Reshaping a nanobody against an S4 domain protein

The site on this target, an RNA-binding S4 domain-containing protein from Candidatus Kaiserbacteria, posed a mixed chemical problem. Its loops and helical segments placed greasy side chains beside exposed backbone and charged groups, many of them basic. A binder had to cover the nonpolar patches without leaving the polar groups short of partners.

Target sequence: MEFPLRINKYLAETGISTRRGADVLIAKGIVFVNGKKATIGQMVAKTDNVEVRTSKQAAPTEYTYIAYHKPAGELTFGGSEETERDLLMRLEKEYKVTGLTPVGRLEKANAGLILLTNDGRVTRKLFAAEAEFDREYLVTVDKRMFGAVYAQLERGMKIEREKTKPAKVERIDSKTFRFTIQEGKKHQVKRMLAACGYQIMKLVRLRVATVSLGKMKPGQFRVLKGAELTEFLEALSIK

Starting nanobody (VHH) sequence: QVQLVESGGGLVQPGRSLRLSCAASGYTVRFGELAWYRQAPGKQRELVASIVPYDYTKYADSVKGRFTISRDNGKNTVYLQMNSLKPEDTAVYYCNVDADEYWGQGTQVTVSS

This is the structural model for those sequences.
Amino acid sequence: MEFPLRINKYLAETGISTRRGADVLIAKGIVFVNGKKATIGQMVAKTDNVEVRTSKQAAPTEYTYIAYHKPAGELTFGGSEETERDLLMRLEKEYKVTGLTPVGRLEKANAGLILLTNDGRVTRKLFAAEAEFDREYLVTVDKRMFGAVYAQLERGMKIEREKTKPAKVERIDSKTFRFTIQEGKKHQVKRMLAACGYQIMKLVRLRVATVSLGKMKPGQFRVLKGAELTEFLEALSIK
Amino acid sequence: QVQLVESGGGLVQPGRSLRLSCAASGYTVRFGELAWYRQAPGKQRELVASIVPYDYTKYADSVKGRFTISRDNGKNTVYLQMNSLKPEDTAVYYCNVDADEYWGQGTQVTVSS
Repeated sequence: MEFPLRINKYLAETGISTRRGADVLIAKGIVFVNGKKATIGQMVAKTDNVEVRTSKQAAPTEYTYIAYHKPAGELTFGGSEETERDLLMRLEKEYKVTGLTPVGRLEKANAGLILLTNDGRVTRKLFAAEAEFDREYLVTVDKRMFGAVYAQLERGMKIEREKTKPAKVERIDSKTFRFTIQEGKKHQVKRMLAACGYQIMKLVRLRVATVSLGKMKPGQFRVLKGAELTEFLEALSIK
Repeated sequence: QVQLVESGGGLVQPGRSLRLSCAASGYTVRFGELAWYRQAPGKQRELVASIVPYDYTKYADSVKGRFTISRDNGKNTVYLQMNSLKPEDTAVYYCNVDADEYWGQGTQVTVSS
């Protein structure tokens, strides 16, 4: 890539957008060069810092943090279903913000806590340091659990040649338990249970870091405020 | 319904480059974690690279510095730029929506002299 070049070409060659898509982003005022809003047709030098600030286009410029109870059977806001897209659009309109995106992942079949935010620092911390933060699940399995299996889940086991960290199990009934882990390997809860000979019948994420699902029913959401928000950001070392 | 279509694979000599594409429909790549996996014959499918909102990425140690995952939200497409290819990179490469069992059909990459 030869510099200097037009910013829309830069965004296209770095894979951020098409050239036409880049002009749309620039027109929205969310592309910045060295901290200053980019203009259509602007030239970019090799040493320039080009940034797309989807989370910083909200007016006022305050960040928003939302806990959402994702229903089972729905994609994590990635599907083409009008209902999922409409909910995200309604939330952005209601709170007068842009750039809300889901943080973390849940399988379509699973339910529970998804965080939404326009603060990319949260996404970065939870993605980059995945194993440093608790994730708590309500797990229902296909057959009766026994003490030896609970003990094995707590001690850990090898997955992808690495032993999982010690975990916590709180028994609920013969087939249901709360499971708290600090691992972020793909499908880790499912894989741990499969290694013990169990199939998961229902999985609900109850908590990420300090944020709990609480009493939210599927499809409900709440905005993180006050002490809950402060504790969450402090746990992530975000000022 | 989610569909993921990989393309860009082929036969190349060691040290050469390929760019894989994953076109998504029924899924909005901007909101999700998408990944490239690969599977060599007789081996388990392994994570190669993943990307989340705000373009944060992770890579397998074996490909760091050689491979780059990226996405074009306007084209709803995820890419894998593979540089300095080695025979050990020979595999079928799959695109995946991270938390779900949606996979593409795969594209073959063969690195051989």

Residues are numbered sequentially along each chain, not by an antibody scheme. All structures and outcomes here were computed rather than measured, so every effect on binding is a prediction.

In the starting model, the binder's CDR1 lay against target F77, G78, L88 and P102. CDR2 covered target T101 and the helical stretch from G120 to E130, while CDR3 met target R105, K108, K186 and H187. Each variant was built on, and compared with, the best design so far, called the template. Edits always refer to the binder.

1. With R30L in CDR1 and A99K in CDR3, the variant was predicted to perform far worse than the template. R30 had only grazed target T101, while A99 had packed against target R105. A lysine at 99 would bring a long, positive side chain near that arginine, a plausible source of repulsion. However, the variant could not be placed reliably on the target, and neither edit was tested alone. Both were dropped.

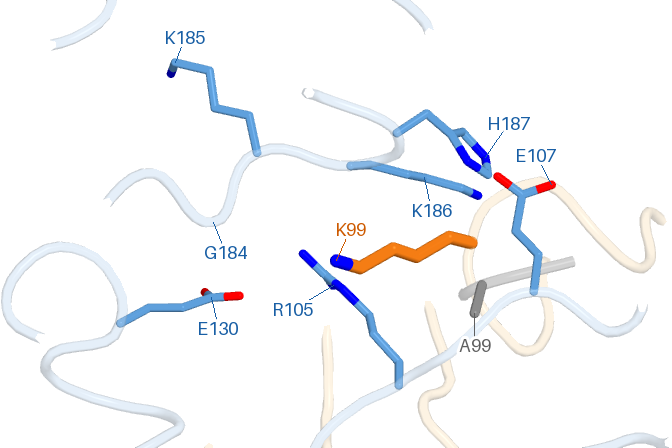
A99K laid onto the earlier pose near target R105, K186 and H187, with the old side chain in gray, the new one in orange and target residues in blue. The close-ups each come from a single predicted structure, whose polar contacts are dashed; only those that persist from model to model count as bonds in the text.

2. The P53A variant, edited in CDR2, was probably a much weaker binder than the template. P53 had rested against target T101, and with alanine no dependable pose emerged. Proline both supplies a small nonpolar surface and restricts the backbone, so its ring may have helped shape the loop. Proline stayed.

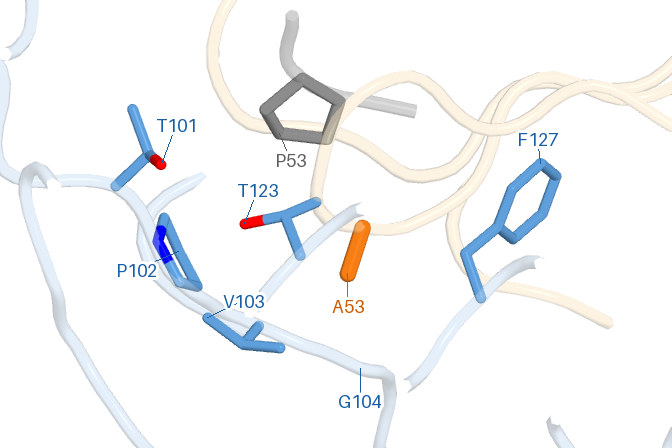
P53A laid onto the earlier pose, with target T101, P102, T123 and F127.

3. The predicted consequence of Y56I in CDR2 was strengthened binding. The tyrosine had packed on target G120, T123, R124 and F127 and hydrogen-bonded to the G120 backbone. Isoleucine gave up G120 entirely but kept the other three contacts. A compact, branched hydrocarbon apparently suited this helix face, and the hydrogen bond was dispensable. This variant became the template.

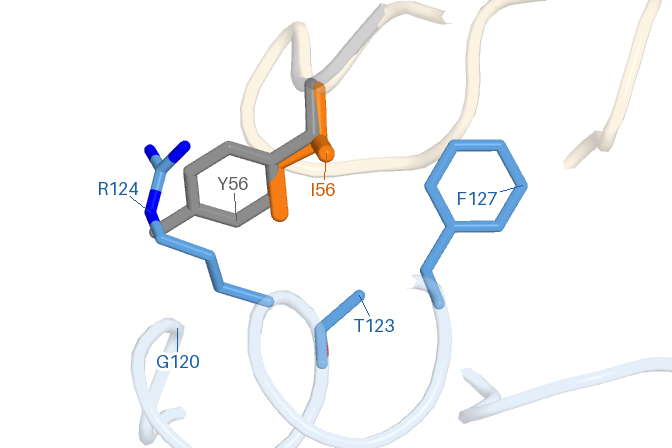
Y56I beside target G120, T123, R124 and F127, with the old binder laid onto the new pose.

4. The S50R form, also edited in CDR2, was modelled as outperforming the template. Serine had hardly reached target F127. Arginine packed against that ring and formed a salt bridge with target E130, putting both its long stem and its charged tip to use. These gains seemingly outweighed the loss of a hydrogen bond from binder Y54 to the target T117 backbone. S50R was carried forward.

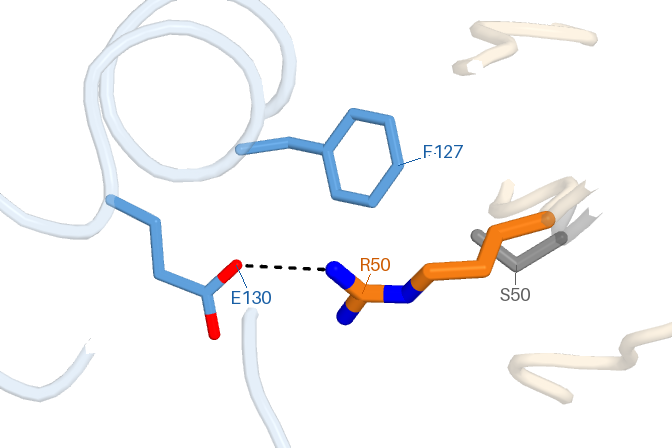
S50R with target F127 and E130.

5. Combining V52Y in CDR2 with Y102F in CDR3 gave a probably much weaker binder. Position 52 still touched target F127 and position 102 still touched target L75, but the pose shifted. Binder R50 lost both F127 and its E130 salt bridge, and binder I56 also lost F127. New contacts from CDR1 to target R105 and from binder Y54 to target T117 did not compensate. Crowding by the larger ring at 52 was a possible cause, though this pair alone could not establish it. Neither edit was kept.

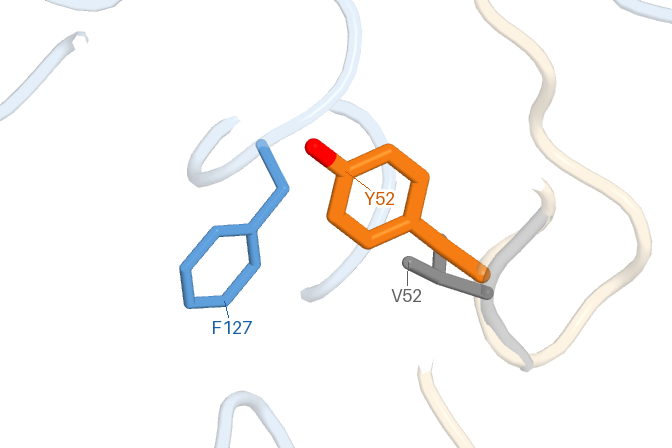
V52Y beside target F127, with the old binder laid onto the new pose.

6. The expected consequence of F31Y in CDR1 was roughly preserved binding. Phenylalanine had packed among target F77, L88, T101 and P102, whereas tyrosine, with its added hydroxyl, retained only L88. The contacts did not explain why that loss cost so little. The template was unchanged.

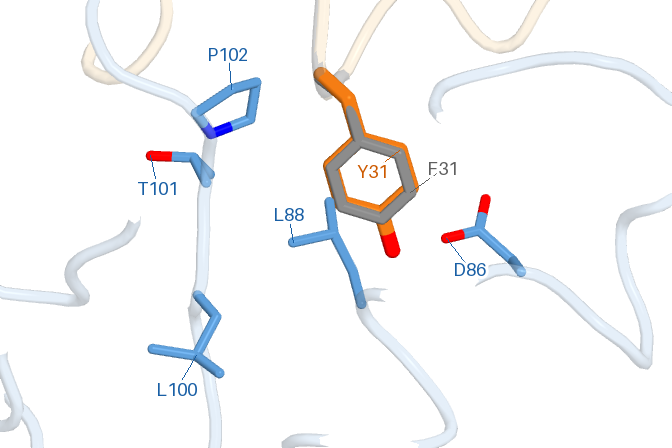
F31Y near target L88, T101 and P102, with the old binder laid onto the new pose.

7. Against the target, the K58H form of CDR2 was predicted to do far worse than the template. Histidine kept lysine's packing and backbone hydrogen bond with target F127, but lost the contact with A128 and the salt bridge to E130. The pose also moved, pulling binder R50 away from F127 and E130, and binder I56 away from F127. Shorter and mostly uncharged, histidine probably could not anchor this cluster as lysine had. K58 was retained.

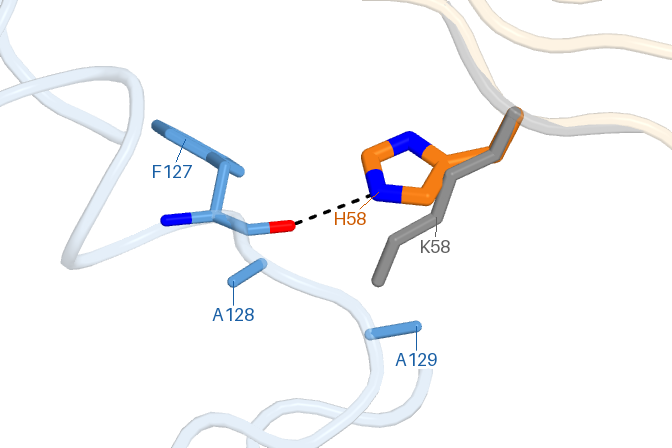
K58H near target F127 and A128, with the old binder laid onto the new pose.

8. Versus the template, the V52F variant was probably a far weaker binder. Like valine, phenylalanine packed on target F127, but binder R50 lost F127 and E130, and binder P53 lost target T101. Binder Y54 regained its bond to target T117, to little avail. Both aromatic replacements at 52 had now coincided with R50 being dislodged, which suggested that bulk, rather than tyrosine's hydroxyl, was the problem. Valine stayed.

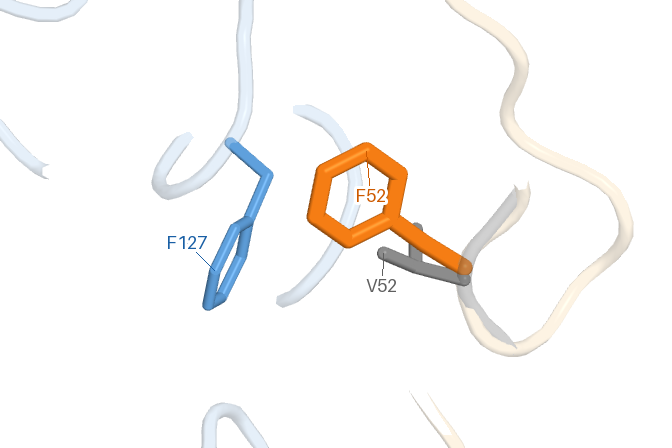
V52F beside target F127, with the old binder laid onto the new pose.

9. The modelled consequence of D98W in CDR3 was stronger binding. Aspartate had formed a salt bridge with target R105 in the starting design, but in this template it only brushed R105 and K186. Tryptophan packed against target K186 and made a backbone hydrogen bond to it, while binder T28 gained a hydrogen bond to target R85. A broad ring can lie along a lysine's hydrocarbon stem, which was likely worth more than a poorly engaged charge. This variant became the template.

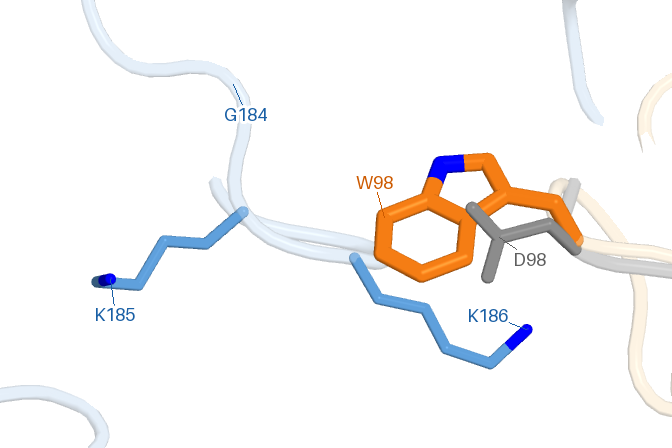
D98W beside target G184, K185 and K186, with the old binder laid onto the new pose.

10. The form carrying F31Y in CDR1 and Y54F in CDR2 was predicted to perform better than the template. This time Y31 kept all four packing partners, target F77, L88, T101 and P102, and added a backbone hydrogen bond to target R105. F54 gave up tyrosine's hydrogen bonds to the target G99 and N118 backbones, but still packed on N118, G120 and T123 and added D119. F31Y alone had been neutral on an earlier template, and Y54F was never isolated, so the gain could not be assigned to either. Both were carried forward.

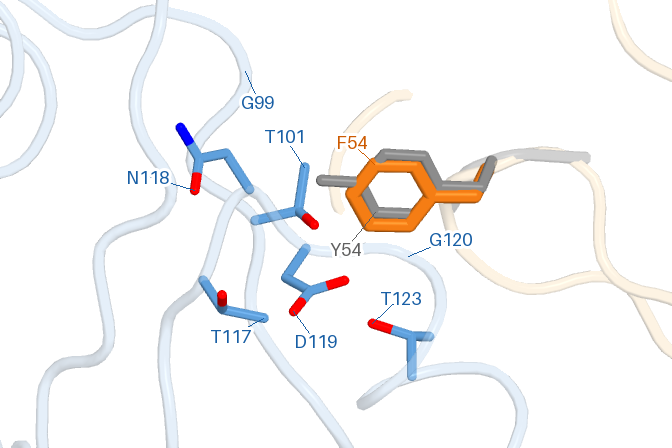
Y54F with target G99, N118, D119, G120 and T123.

11. The F54G variant was probably a weaker binder than the template. The ring had covered target N118, D119, G120 and T123, and glycine made no lasting contact at all. Together with the previous variant, this implied that the ring's packing mattered more than a hydroxyl at its tip. F54 remained.

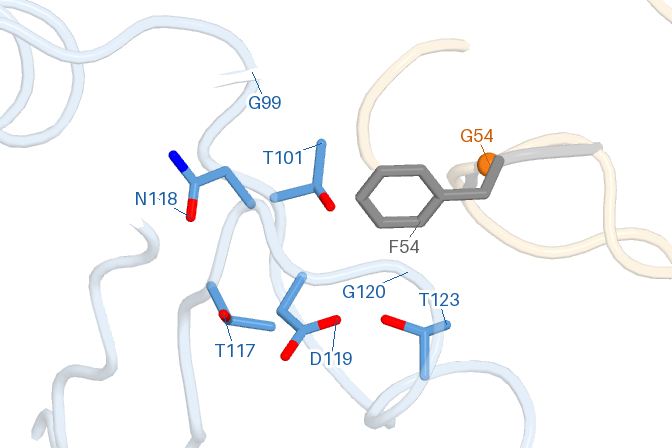
F54G with target N118, D119, G120 and T123.

12. The predicted consequence of I56G with T57F, both in CDR2, was greatly weakened binding. I56 had packed on target T123, R124 and F127, while T57 had scarcely touched F127. No trustworthy pose was found for the variant. Stripping the side chain from 56 would remove that packing and might loosen the loop, but the added bulk at 57 could also have contributed. Both edits were discarded.

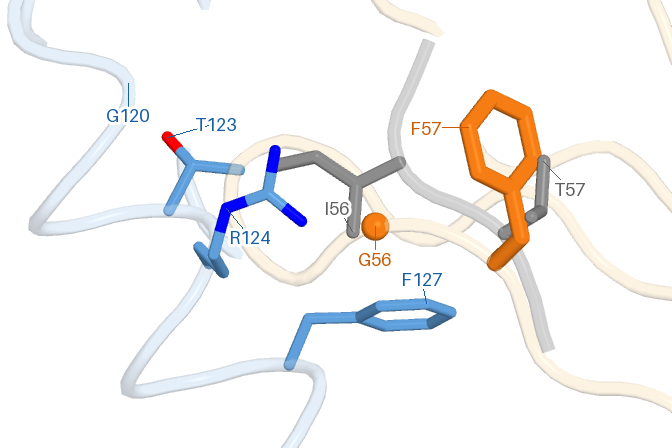
I56G and T57F laid onto the earlier pose, with target T123, R124 and F127.

13. Against the target, the Y102F form of CDR3 was modelled as about on a par with the template. Tyrosine had made only glancing contact with target L75 and K108, and phenylalanine packed on L75 without an evident benefit. Although the template had since changed, this tolerance pointed to V52Y as the likelier cause of the loss in variant 5. Tyrosine stayed.

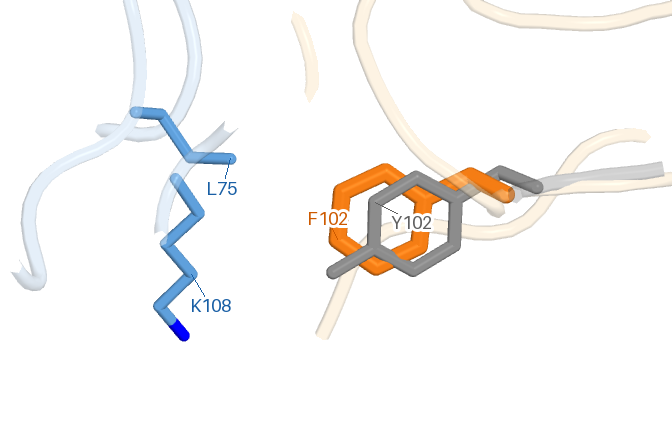
Y102F with target L75 and K108.

14. Versus the template, the P53G variant was probably the weaker binder. Proline's packing on target T101 gave way to faint contacts with T101 and T123, and binder Y31 lost T101 too. As with alanine, removing the ring may have cost both surface and loop rigidity. Proline was kept.

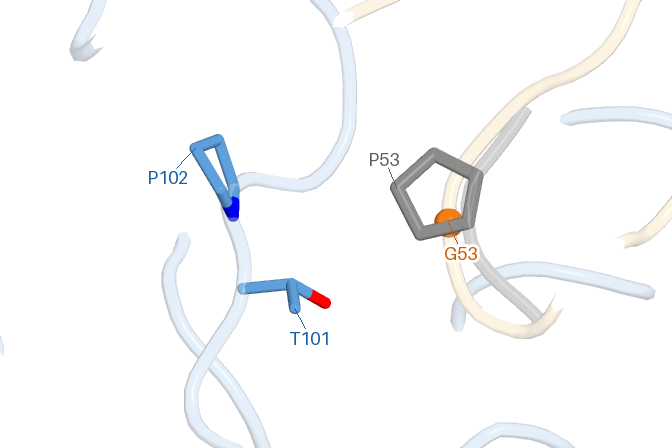
P53G with target T101 and P102.

The best design overall was variant 10, which carried F31Y, S50R, Y54F, Y56I and D98W. It was predicted to bind far better than the starting nanobody, with a confidently modelled interface.

Final sequence: QVQLVESGGGLVQPGRSLRLSCAASGYTVRYGELAWYRQAPGKQRELVARIVPFDITKYADSVKGRFTISRDNGKNTVYLQMNSLKPEDTAVYYCNVWADEYWGQGTQVTVSS

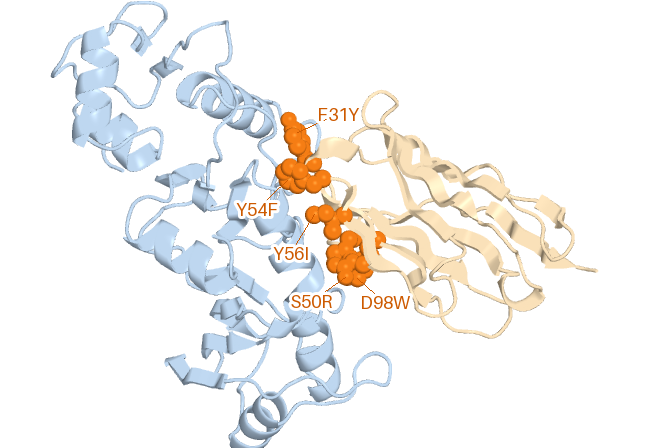
The final complex, with the target in pale blue, the binder in pale orange and the side chains that differ from the start as orange spheres.

The predictions favored a CDR2 closely fitted around target F127, with a small valine at binder position 52, a branched hydrophobe at 56, and long, positive side chains at 50 and 58 to reach target E130. They also favored proline at binder 53 against target T101 and an aromatic ring at 54 over target N118 to T123. On either side, they supported phenylalanine or tyrosine at binder 31 in the patch formed by target F77, L88 and P102, and tryptophan at binder 98 along target K185 and K186.

The changes to avoid, according to the models, were aromatic bulk at binder 52, alanine or glycine at 53, glycine at 54 and histidine at 58. The pairs R30L with A99K and I56G with T57F were also disfavored, though their individual effects remained unresolved. Overall, the predictions tolerated the loss of several hydrogen bonds to the target backbone, but not disruption of the cluster around target F127 and E130.